The target is the bacterial small ribosomal subunit protein uS9.

Target sequence: MTKTIEKESKNKEELINFKGKFIAAIGRRKTAGAQVRLYKNGAGIITINQQKISQYLPTDYLRAVVSQPLKLTGHLKDLDFSIVAKGSGKKSQAEAMRHGIARALILLDKELKPVFKPKGWLTRDSRKKERKKPGLKKARRAPQWAKR

Starting antibody Fv, with heavy (HC) and light (LC) chains each numbered sequentially: VH: DVQLQESGPSLVKPSQTLSLTCSVTGDSDGNSISSWIRKFPGNRLEYMGYVNRGGNTEYNPSLKSRISITRDTSKNQYYLDLNSVTTEDTATYYCANTRYGYWGQGTLVTVSA VL: DIVLTQSPATLSVTPGNSVSLSCRASQSIDMTLHWYQQKSHESPRLLIKFARSRLSGIPSRFSGSGSGTDFTLSINSVETEDFGMYFCQQGPELIETFGGGTKLEIK

Folding the sequences together gives this model.
């Protein structure tokens, strides 16, 4: 019992302290967003909103959605991820996380792009309604995001 | 530069346990997956299994009852134990991280009475 | 289990000529196929990742192609240092497998 609490605290402290370098990427699905941090030389740990993936995503289906890019490329056991997910429901969040993980993996290894592209994991489904206000539709702020 | 180096006996008797050590030196983004691969006479390669940074393992089903891969994080070493060897386990054993293309030089282990 | 079948087993070529080495997977592996070279008394050397991606430092005469089940390693204008064994390997999240190899030898 006590050692479990210490282990979780050490894991949280390690991720918060940013002792290792990380690669950042953003994933999106409908109104859901995922801020993904990829850490090299990891142990296969995925945390979502400072919880283990098994705690945050209770079903095997949702966990599989998040893990798909890692499983396909053989990175399920050698990278760590710290993800902040928000918006919409757990299914949309899982898809946003998959999108962000795929993007982070491509920043790690550009040669993964041809592997992900046929799967559709690099595109955001943008079929949510746009705002209808007359006049101005502001440009997205993707340039700052894309520079990472 | 990541370097991997195998060490251990070059001769093991049948029914004994083959034990090898891989020492890892240099900076490495790939040392999170520590693998053992062997090459038989006749040039057939077989992936034996791995241990990751967290101590999780996955083994080739053909070896699952006989193999153990472990690591010592404080020494930057990982280990292969293959139990109950026979002459058919004679091979050159490599430690490797195949994801990044890092391989040791290999060590020939002969299983003979 | 995924089986990788390489052909031919041996390929004799005169330096300067071009060759193609084949690897066929028993089921689709998308693009998760990798190519290694191994010369006598050396460790395997990774040449190509994900079917087509040549690693840094690998000469441009090496190229890979294919997806699904049929993959090819091409060597344009073979040089004397290219002789040796060539292996294909697939290795997503499960136990990785290797092909039986193609020996490239001087004609």
């Amino acid at each position: 019992m006590t050692k479990t609490i210490e282990k979780e605290s050490k894991n949280k402290e390690e991720l918060i302290n940013f002792k290792g370098k990380f690669i950042a990427a953003i994933g999106r699905r409908k109104t859901a967003g995922a801020q993904v941090r990829l850490y090299k030389n990891g142990a296969g740990i995925i945390t979502i909103n400072q919880q283990k993936i098994s705690q945050y995503l209770p079903t095997d289906y949702l966990r599989a959605v998040v893990s798909q890019p890692l499983k396909l490329t053989g990175h399920l056991k050698d990278l760590d991820f710290s993800i902040v997910a928000k918006g919409s429901g757990k299914k949309s969040q899982a898809e946003a996380m998959r999108h962000g993980i795929a993007r982070a993996l491509i920043l790690l290894d550009k040669e993964l792009k041809p592997v992900f592209k046929p799967k559709g994991w690099l595109t955001r489904d943008s079929r949510k309604k746009e705002r209808k206000k007359p006049g101005l539709k502001k440009a997205r702020r993707a340039p700052q995001w894309a520079k990472r | 530069d990541v370097q991997l180096q195998e060490s251990g006996p070059s001769l093991v008797k049948p029914s004994q346990t083959l034990s090898l050590t891989c020492s890892v030196t240099g900076d490495s983004d790939g040392n999170s997956i520590s693998s053992w691969i062997r090459k038989f006479p006749g040039n057939r390669l077989e992936y034996m299994g791995y241990v990751n940074r967290g101590g999780n393992t996955e083994y080739n089903p053909s070896l699952k009852s006989r193999i153990s891969i472990t690591r010592d994080t404080s020494k930057n070493q990982y280990y292969l134990d293959l139990n109950s060897v026979t002459t058919e386990d004679t091979a050159t054993y490599y430690c490797a991280n195949t994801r990044y293309g890092y391989w040791g030089q290999g060590t020939l282990v002969t299983v003979s009475a | 289990d995924i089986v990788l079948t390489q052909s031919p087993a041996t390929l004799s070529v005169t330096p300067g000529n071009s060759v193609s080495l084949s690897c066929r997977a028993s089921q689709s592996i998308d693009m998760t196929l990798h190519w290694y070279q191994q010369k006598s008394h050396e460790s395997p050397r990774l040449l190509i990742k994900f079917a087509r991606s040549r690693l840094s430092g690998i000469p441009s005469r090496f190229s890979g192609s294919g997806s699904g089940t049929d993959f090819t390693l091409s060597i344009n204008s073979v040089e004397t240092e290219d002789f040796g064994m060539y292996f294909c390997q697939q290795g997503p999240e499960l136990i990785e497998t290797f092909g039986g190899g193609t020996k490239l030898e001087i004609k």

Every structure and every verdict on binding here comes from prediction, not measurement.

The first candidate combines HC Y50G in CDR-H2 with HC R99E in CDR-H3. HC Tyr50 only grazes target Lys77, while HC Arg99 hydrogen-bonds to the target's Gly74 backbone, rests on His75 and forms a salt bridge with Asp78. Predicted binding is sharply reduced, and the starting design remains the incumbent. The complex cannot be modelled reliably. A glutamate near target Asp78 is plausibly repelled, but that effect cannot be separated from the loss of the tyrosine.

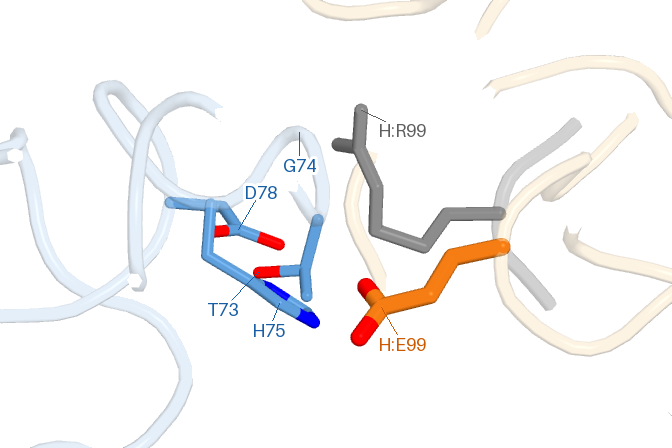
HC R99E is shown with target Thr73, Gly74, His75 and Asp78, with the old side chain gray, the new one orange and target residues blue. Dashes in these pictures mark polar contacts in a single prediction; the text goes by what most predictions agree on, which may be fewer bonds.

HC I33L alters a CDR-H1 residue that lies against target Lys77 and Asp78. The calculation favors the mutation, and it is carried forward. The leucine touches only Asp78 in this model. Size and hydrophobicity hardly change, so moving the branch point may ease the fit, though the contacts do not explain the gain.

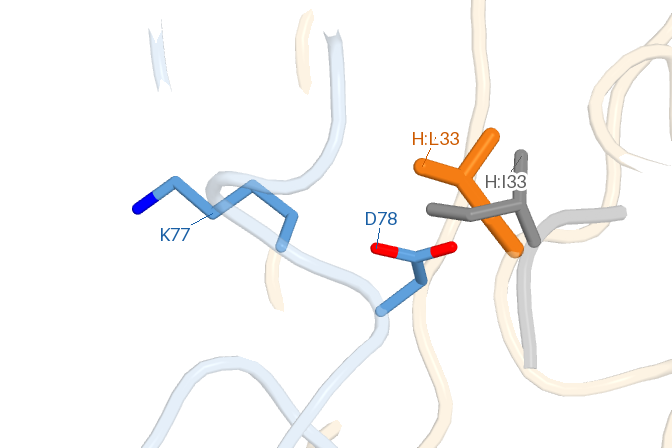
HC I33L is shown beside target Lys77 and Asp78.

In CDR-L3, LC P92I replaces a proline in faint contact with target Lys71, Leu72 and Gly74. Predicted binding is improved, making this candidate the incumbent. The isoleucine settles against target Lys71 and Leu72, probably offering their aliphatic parts more nonpolar surface than proline can reach.

Contacts also shift farther away. HC Asp29 gains a backbone hydrogen bond to target Asn41, HC Tyr47 hydrogen-bonds to target Lys77, and HC Asn52 meets target Ala43. Packing is lost between HC Arg99 and target Gly74, and between LC Ser53 and target Glu111. Some of the benefit may therefore come from a reseating of the antibody.

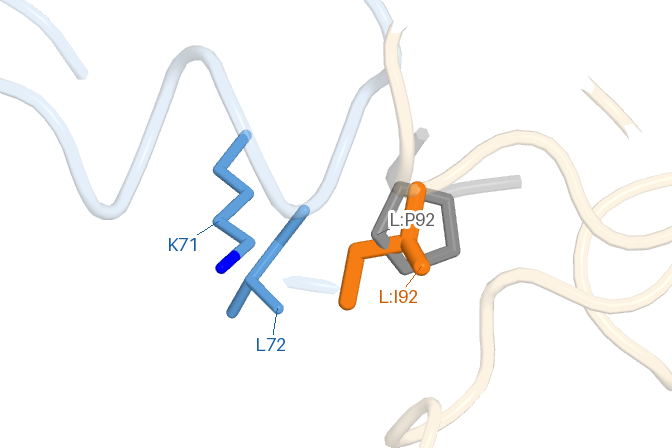
LC P92I is shown with target Lys71 and Leu72, with the old binder superimposed on the new pose.

The next candidate pairs HC S32G in CDR-H1 with HC R99K. The serine touches target Asn41. The arginine now hydrogen-bonds to target His75 and the Thr73 and Gly74 backbones, while still resting on His75 and pairing with Asp78. Predicted binding is essentially unchanged, so the incumbent stays. The glycine only brushes target Asn41, and the lysine keeps just the Thr73 bond and His75 packing. LC Lys49, in the framework, picks up contact with target Glu111. The arginine's full network appears to be dispensable.

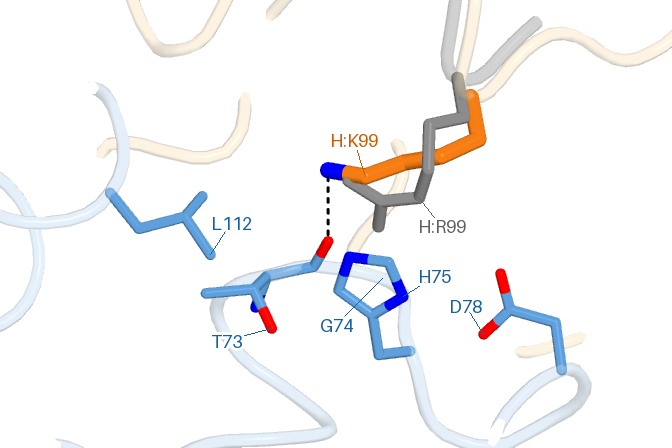
HC R99K is shown among target Thr73, Gly74, His75, Asp78 and Leu112.

HC R99G removes the side chain that makes those contacts with target Thr73, Gly74, His75 and Asp78. The calculation has no real preference, and the arginine is retained. Glycine makes no lasting contact, while LC Lys49 again meets target Glu111. The arginine's polar bonds may only just repay the cost of desolvating and ordering it. Its absence alone is thus unlikely to explain the first candidate, which points to the added negative charge, HC Gly50 or both, although the background differs.

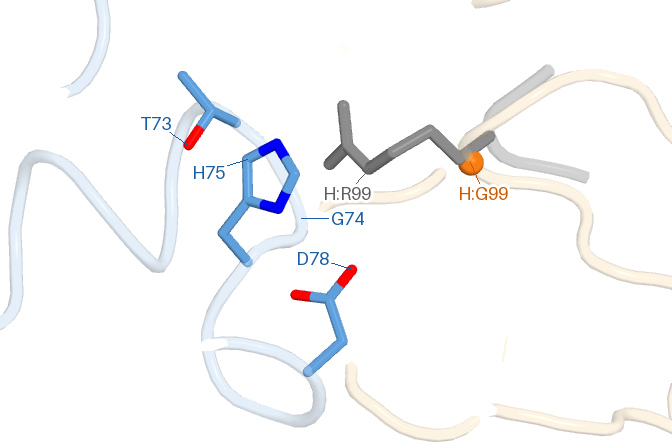
HC R99G is shown with target Thr73, Gly74, His75 and Asp78.

LC D30Q, in CDR-L1, puts a neutral amide in place of an aspartate that touches target Leu72 and forms a salt bridge with Lys119. This mutation is disfavored by the calculation and is dropped. Glutamine keeps the Leu72 contact but offers Lys119 only a hydrogen bond, and neighboring LC Met31 loses its contact with target Pro114. The charge pair likely matters, perhaps also by holding the loop against this helical part of the target.

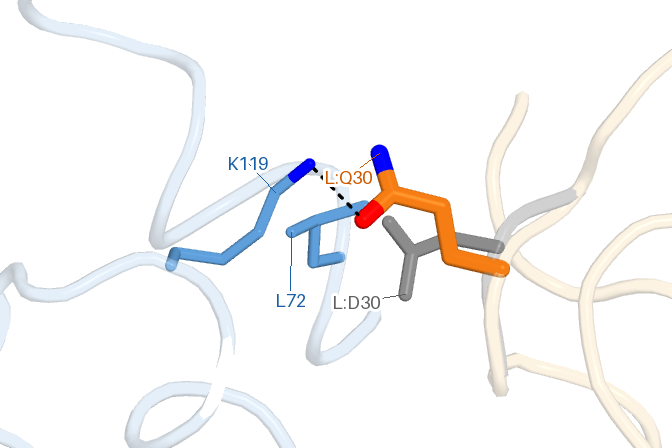
LC D30Q is shown with target Leu72 and Lys119.

LC T32N in CDR-L1 comes together with LC S53A in CDR-L2. The threonine lies against target Leu72 and hydrogen-bonds to its backbone, while the serine scarcely reaches target Glu111. Together they improve predicted binding, and both join the incumbent. Asparagine preserves the backbone bond without the packing, and alanine sits against Glu111. In addition, LC Met31 reaches target Val115 and LC Lys49 contacts target Glu111. A closer fit along this target helix is a reasonable explanation, but neither mutation can be credited alone.

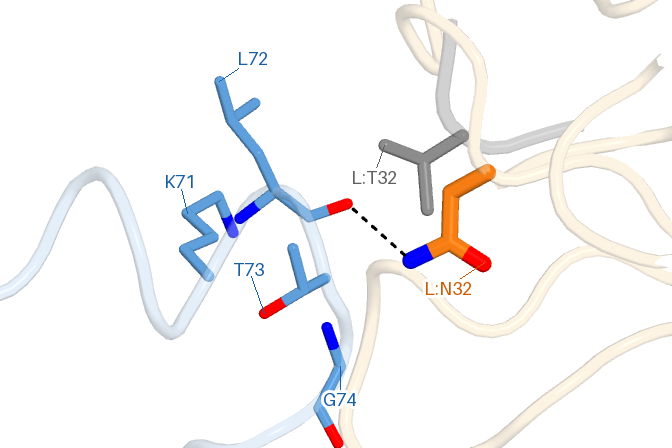
LC T32N is shown beside target Lys71, Leu72, Thr73 and Gly74.

Another candidate carries HC D29I in CDR-H1 and LC G91R in CDR-L3. The aspartate has a backbone hydrogen bond to target Asn41, and the glycine skims target Gly74. With predicted binding about the same, neither is adopted. The isoleucine leans on Asn41, HC Ser28 now supplies a backbone bond to that residue, and HC Arg99 stops packing against target His75. The new arginine engages Gly74 as weakly as the glycine does, suggesting that its long side chain finds no useful partner.

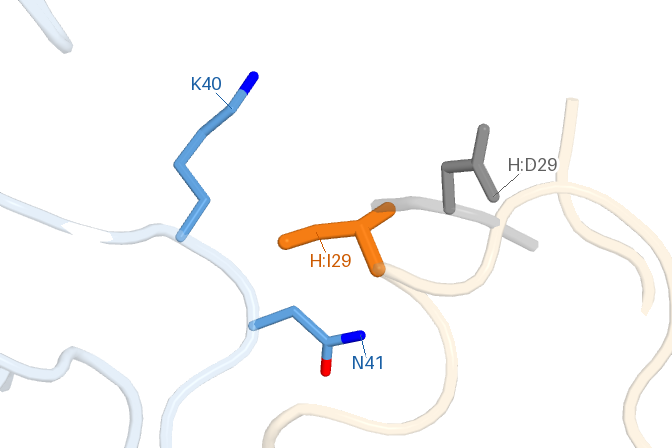
HC D29I is shown with target Lys40 and Asn41.

HC S32G returns, this time with HC R53K in CDR-H2. Both original residues rest against target Asn41. The pair is neither favored nor disfavored by the calculation, and the incumbent stands. Glycine makes a backbone hydrogen bond to Asn41, and lysine takes over the arginine's contact. This target loop seems to accept several arrangements about equally.

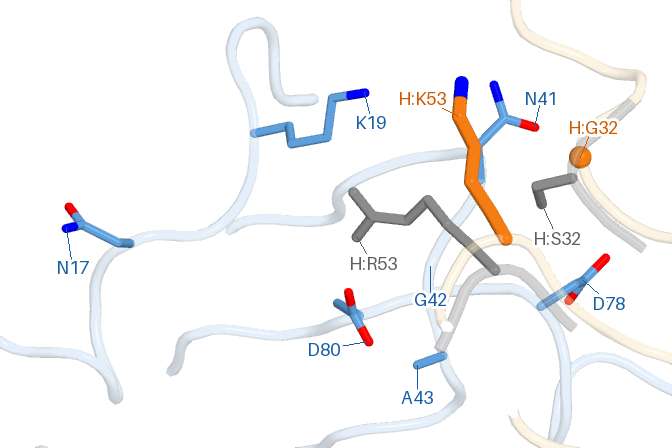
HC R53K and HC S32G are shown with target residues including Asn41, Gly42, Ala43 and Asp78.

HC N52L and LC N32Y exchange two asparagines for more hydrophobic residues. HC Asn52, in CDR-H2, touches target Ala43 and hydrogen-bonds to the Ala43 and Lys77 backbones, while LC Asn32 bonds to the backbone of target Leu72. The calculation strongly disfavors this candidate, and both asparagines stay. No trustworthy pose emerges. Leucine cannot make the side-chain hydrogen bonds, and tyrosine may be too bulky for a site that accepts threonine or asparagine. Either mutation, or both, could be responsible.

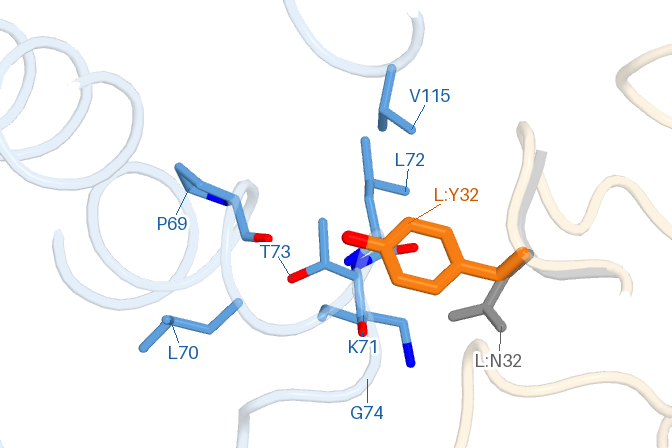
LC N32Y is shown near target Lys71, Leu72, Thr73 and Val115, with the variant superimposed on the earlier design's pose.

HC D29H is combined with HC Y50S. In the incumbent, the aspartate makes its backbone bond to target Asn41 and the tyrosine lies against target Lys77. Predicted binding holds roughly level, and the pair is not kept. Histidine contacts target Lys40, while the new serine has no consistent partner. HC Ser32 moves from target Asn41 to Asp78, HC Asn52 packs against target Lys77, HC Arg99 packs against target Gly74, and LC Ile92 loses target Lys71. These adjustments may compensate for the missing ring, which does not appear essential.

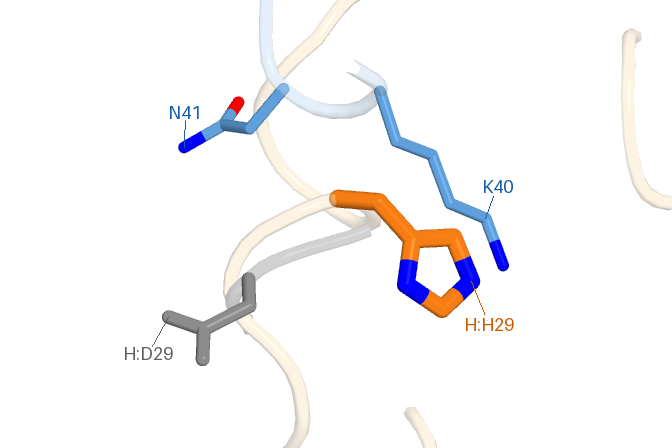
HC D29H is shown with target Lys40 and Asn41, with the old binder superimposed on the new pose.

LC F50Q replaces a CDR-L2 ring that rests on target Thr73 and Leu112. It leaves predicted binding effectively unchanged, so phenylalanine remains. Glutamine still contacts Leu112, and the packing of HC Arg99 shifts from target His75 to Gly74. The glutamine's methylene groups may provide enough of the nonpolar contact needed here.

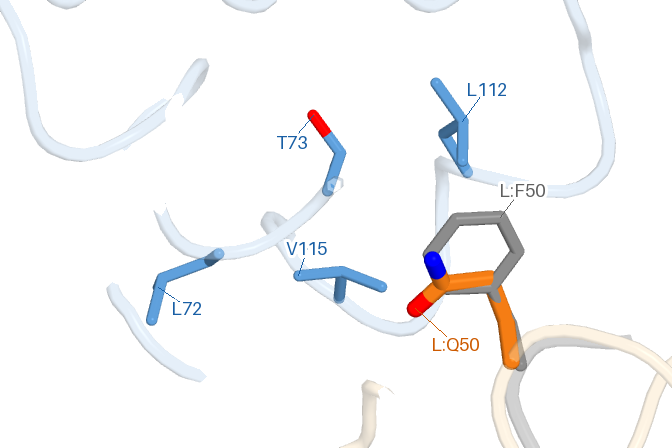
LC F50Q is shown among target Leu72, Thr73, Leu112 and Val115.

HC G30K adds a long, charged side chain to CDR-H1, where glycine makes only glancing contact with target Asn41. The calculation rates it about equal to the incumbent, which is kept. The lysine finds no stable contact and probably faces solvent. HC Ser28 gains a backbone bond to target Asn41 and HC Asp29 a salt bridge with target Lys40, without evident benefit.

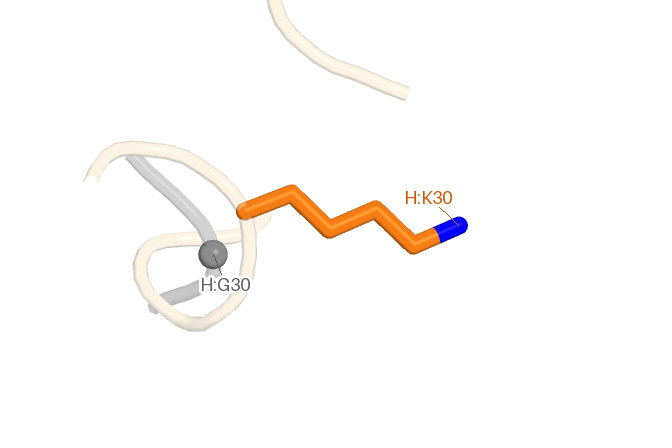
HC G30K is shown with the old binder superimposed on the new pose and no target residue near enough to draw.

LC A53K introduces a positive charge where alanine touches target Glu111. Predicted binding shows no appreciable change, and alanine stays. The lysine keeps that contact and adds a salt bridge with Glu111, but LC Lys49 loses both its bridge to target Asp109 and its own Glu111 contact. One ion pair appears to be traded for another.

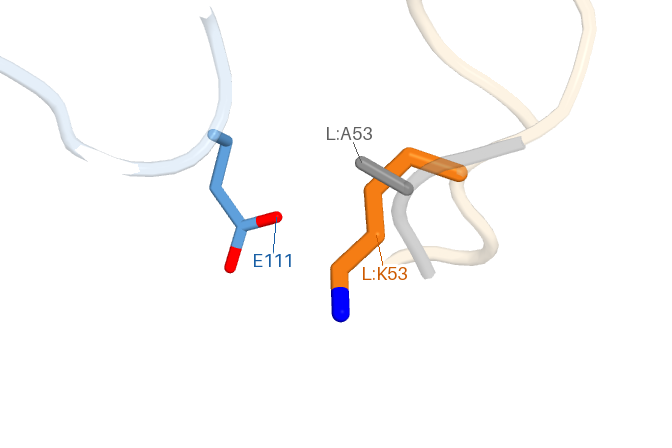
LC A53K is shown beside target Glu111.

The best design overall carries HC I33L with LC T32N, S53A and P92I. Its predicted binding is greatly improved over the start, and its interface is modelled with confidence.

Final sequence: VH: DVQLQESGPSLVKPSQTLSLTCSVTGDSDGNSLSSWIRKFPGNRLEYMGYVNRGGNTEYNPSLKSRISITRDTSKNQYYLDLNSVTTEDTATYYCANTRYGYWGQGTLVTVSA VL: DIVLTQSPATLSVTPGNSVSLSCRASQSIDMNLHWYQQKSHESPRLLIKFARARLSGIPSRFSGSGSGTDFTLSINSVETEDFGMYFCQQGIELIETFGGGTKLEIK

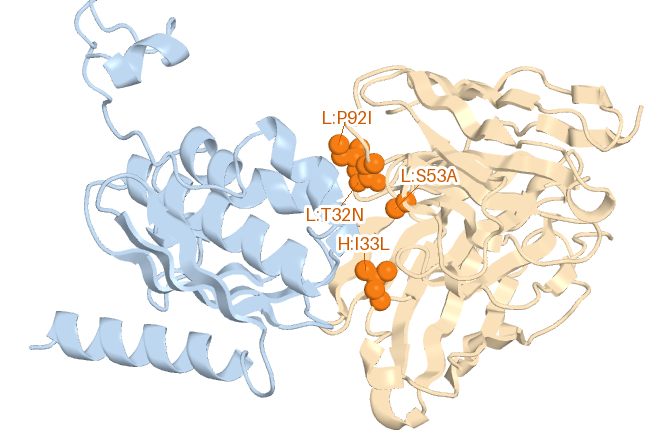
The final complex is shown with the target pale blue, the binder pale orange and the side chains that differ from the start as orange spheres.

The predictions favor a light chain fitted closely to target Lys71 and Leu72 and to the surface from Glu111 to Lys119. That means an aliphatic side chain such as LC Ile92 against target Lys71 and Leu72, and the negative charge of LC Asp30 opposite target Lys119. A compact hydrogen-bonding residue, LC Asn32, and a small one, LC Ala53, are favored as a pair. On the heavy chain, leucine is preferred to isoleucine at position 33 and lies against target Lys77 in the final model. HC Tyr47, HC Tyr50, LC Leu94 and LC Glu96 also surround that lysine, and HC Asn52 bonds to its backbone.

The calculations argue against neutralizing LC Asp30, against replacing HC Asn52 and LC Asn32 together with bulkier hydrophobic residues, and against combining glutamate at HC 99 with glycine at HC 50. They tolerate, without rewarding, the mutations tried around target Asn41, lysine or glycine at HC 99, and glutamine at LC 50. An added salt bridge offers no predicted gain when it costs a neighboring one.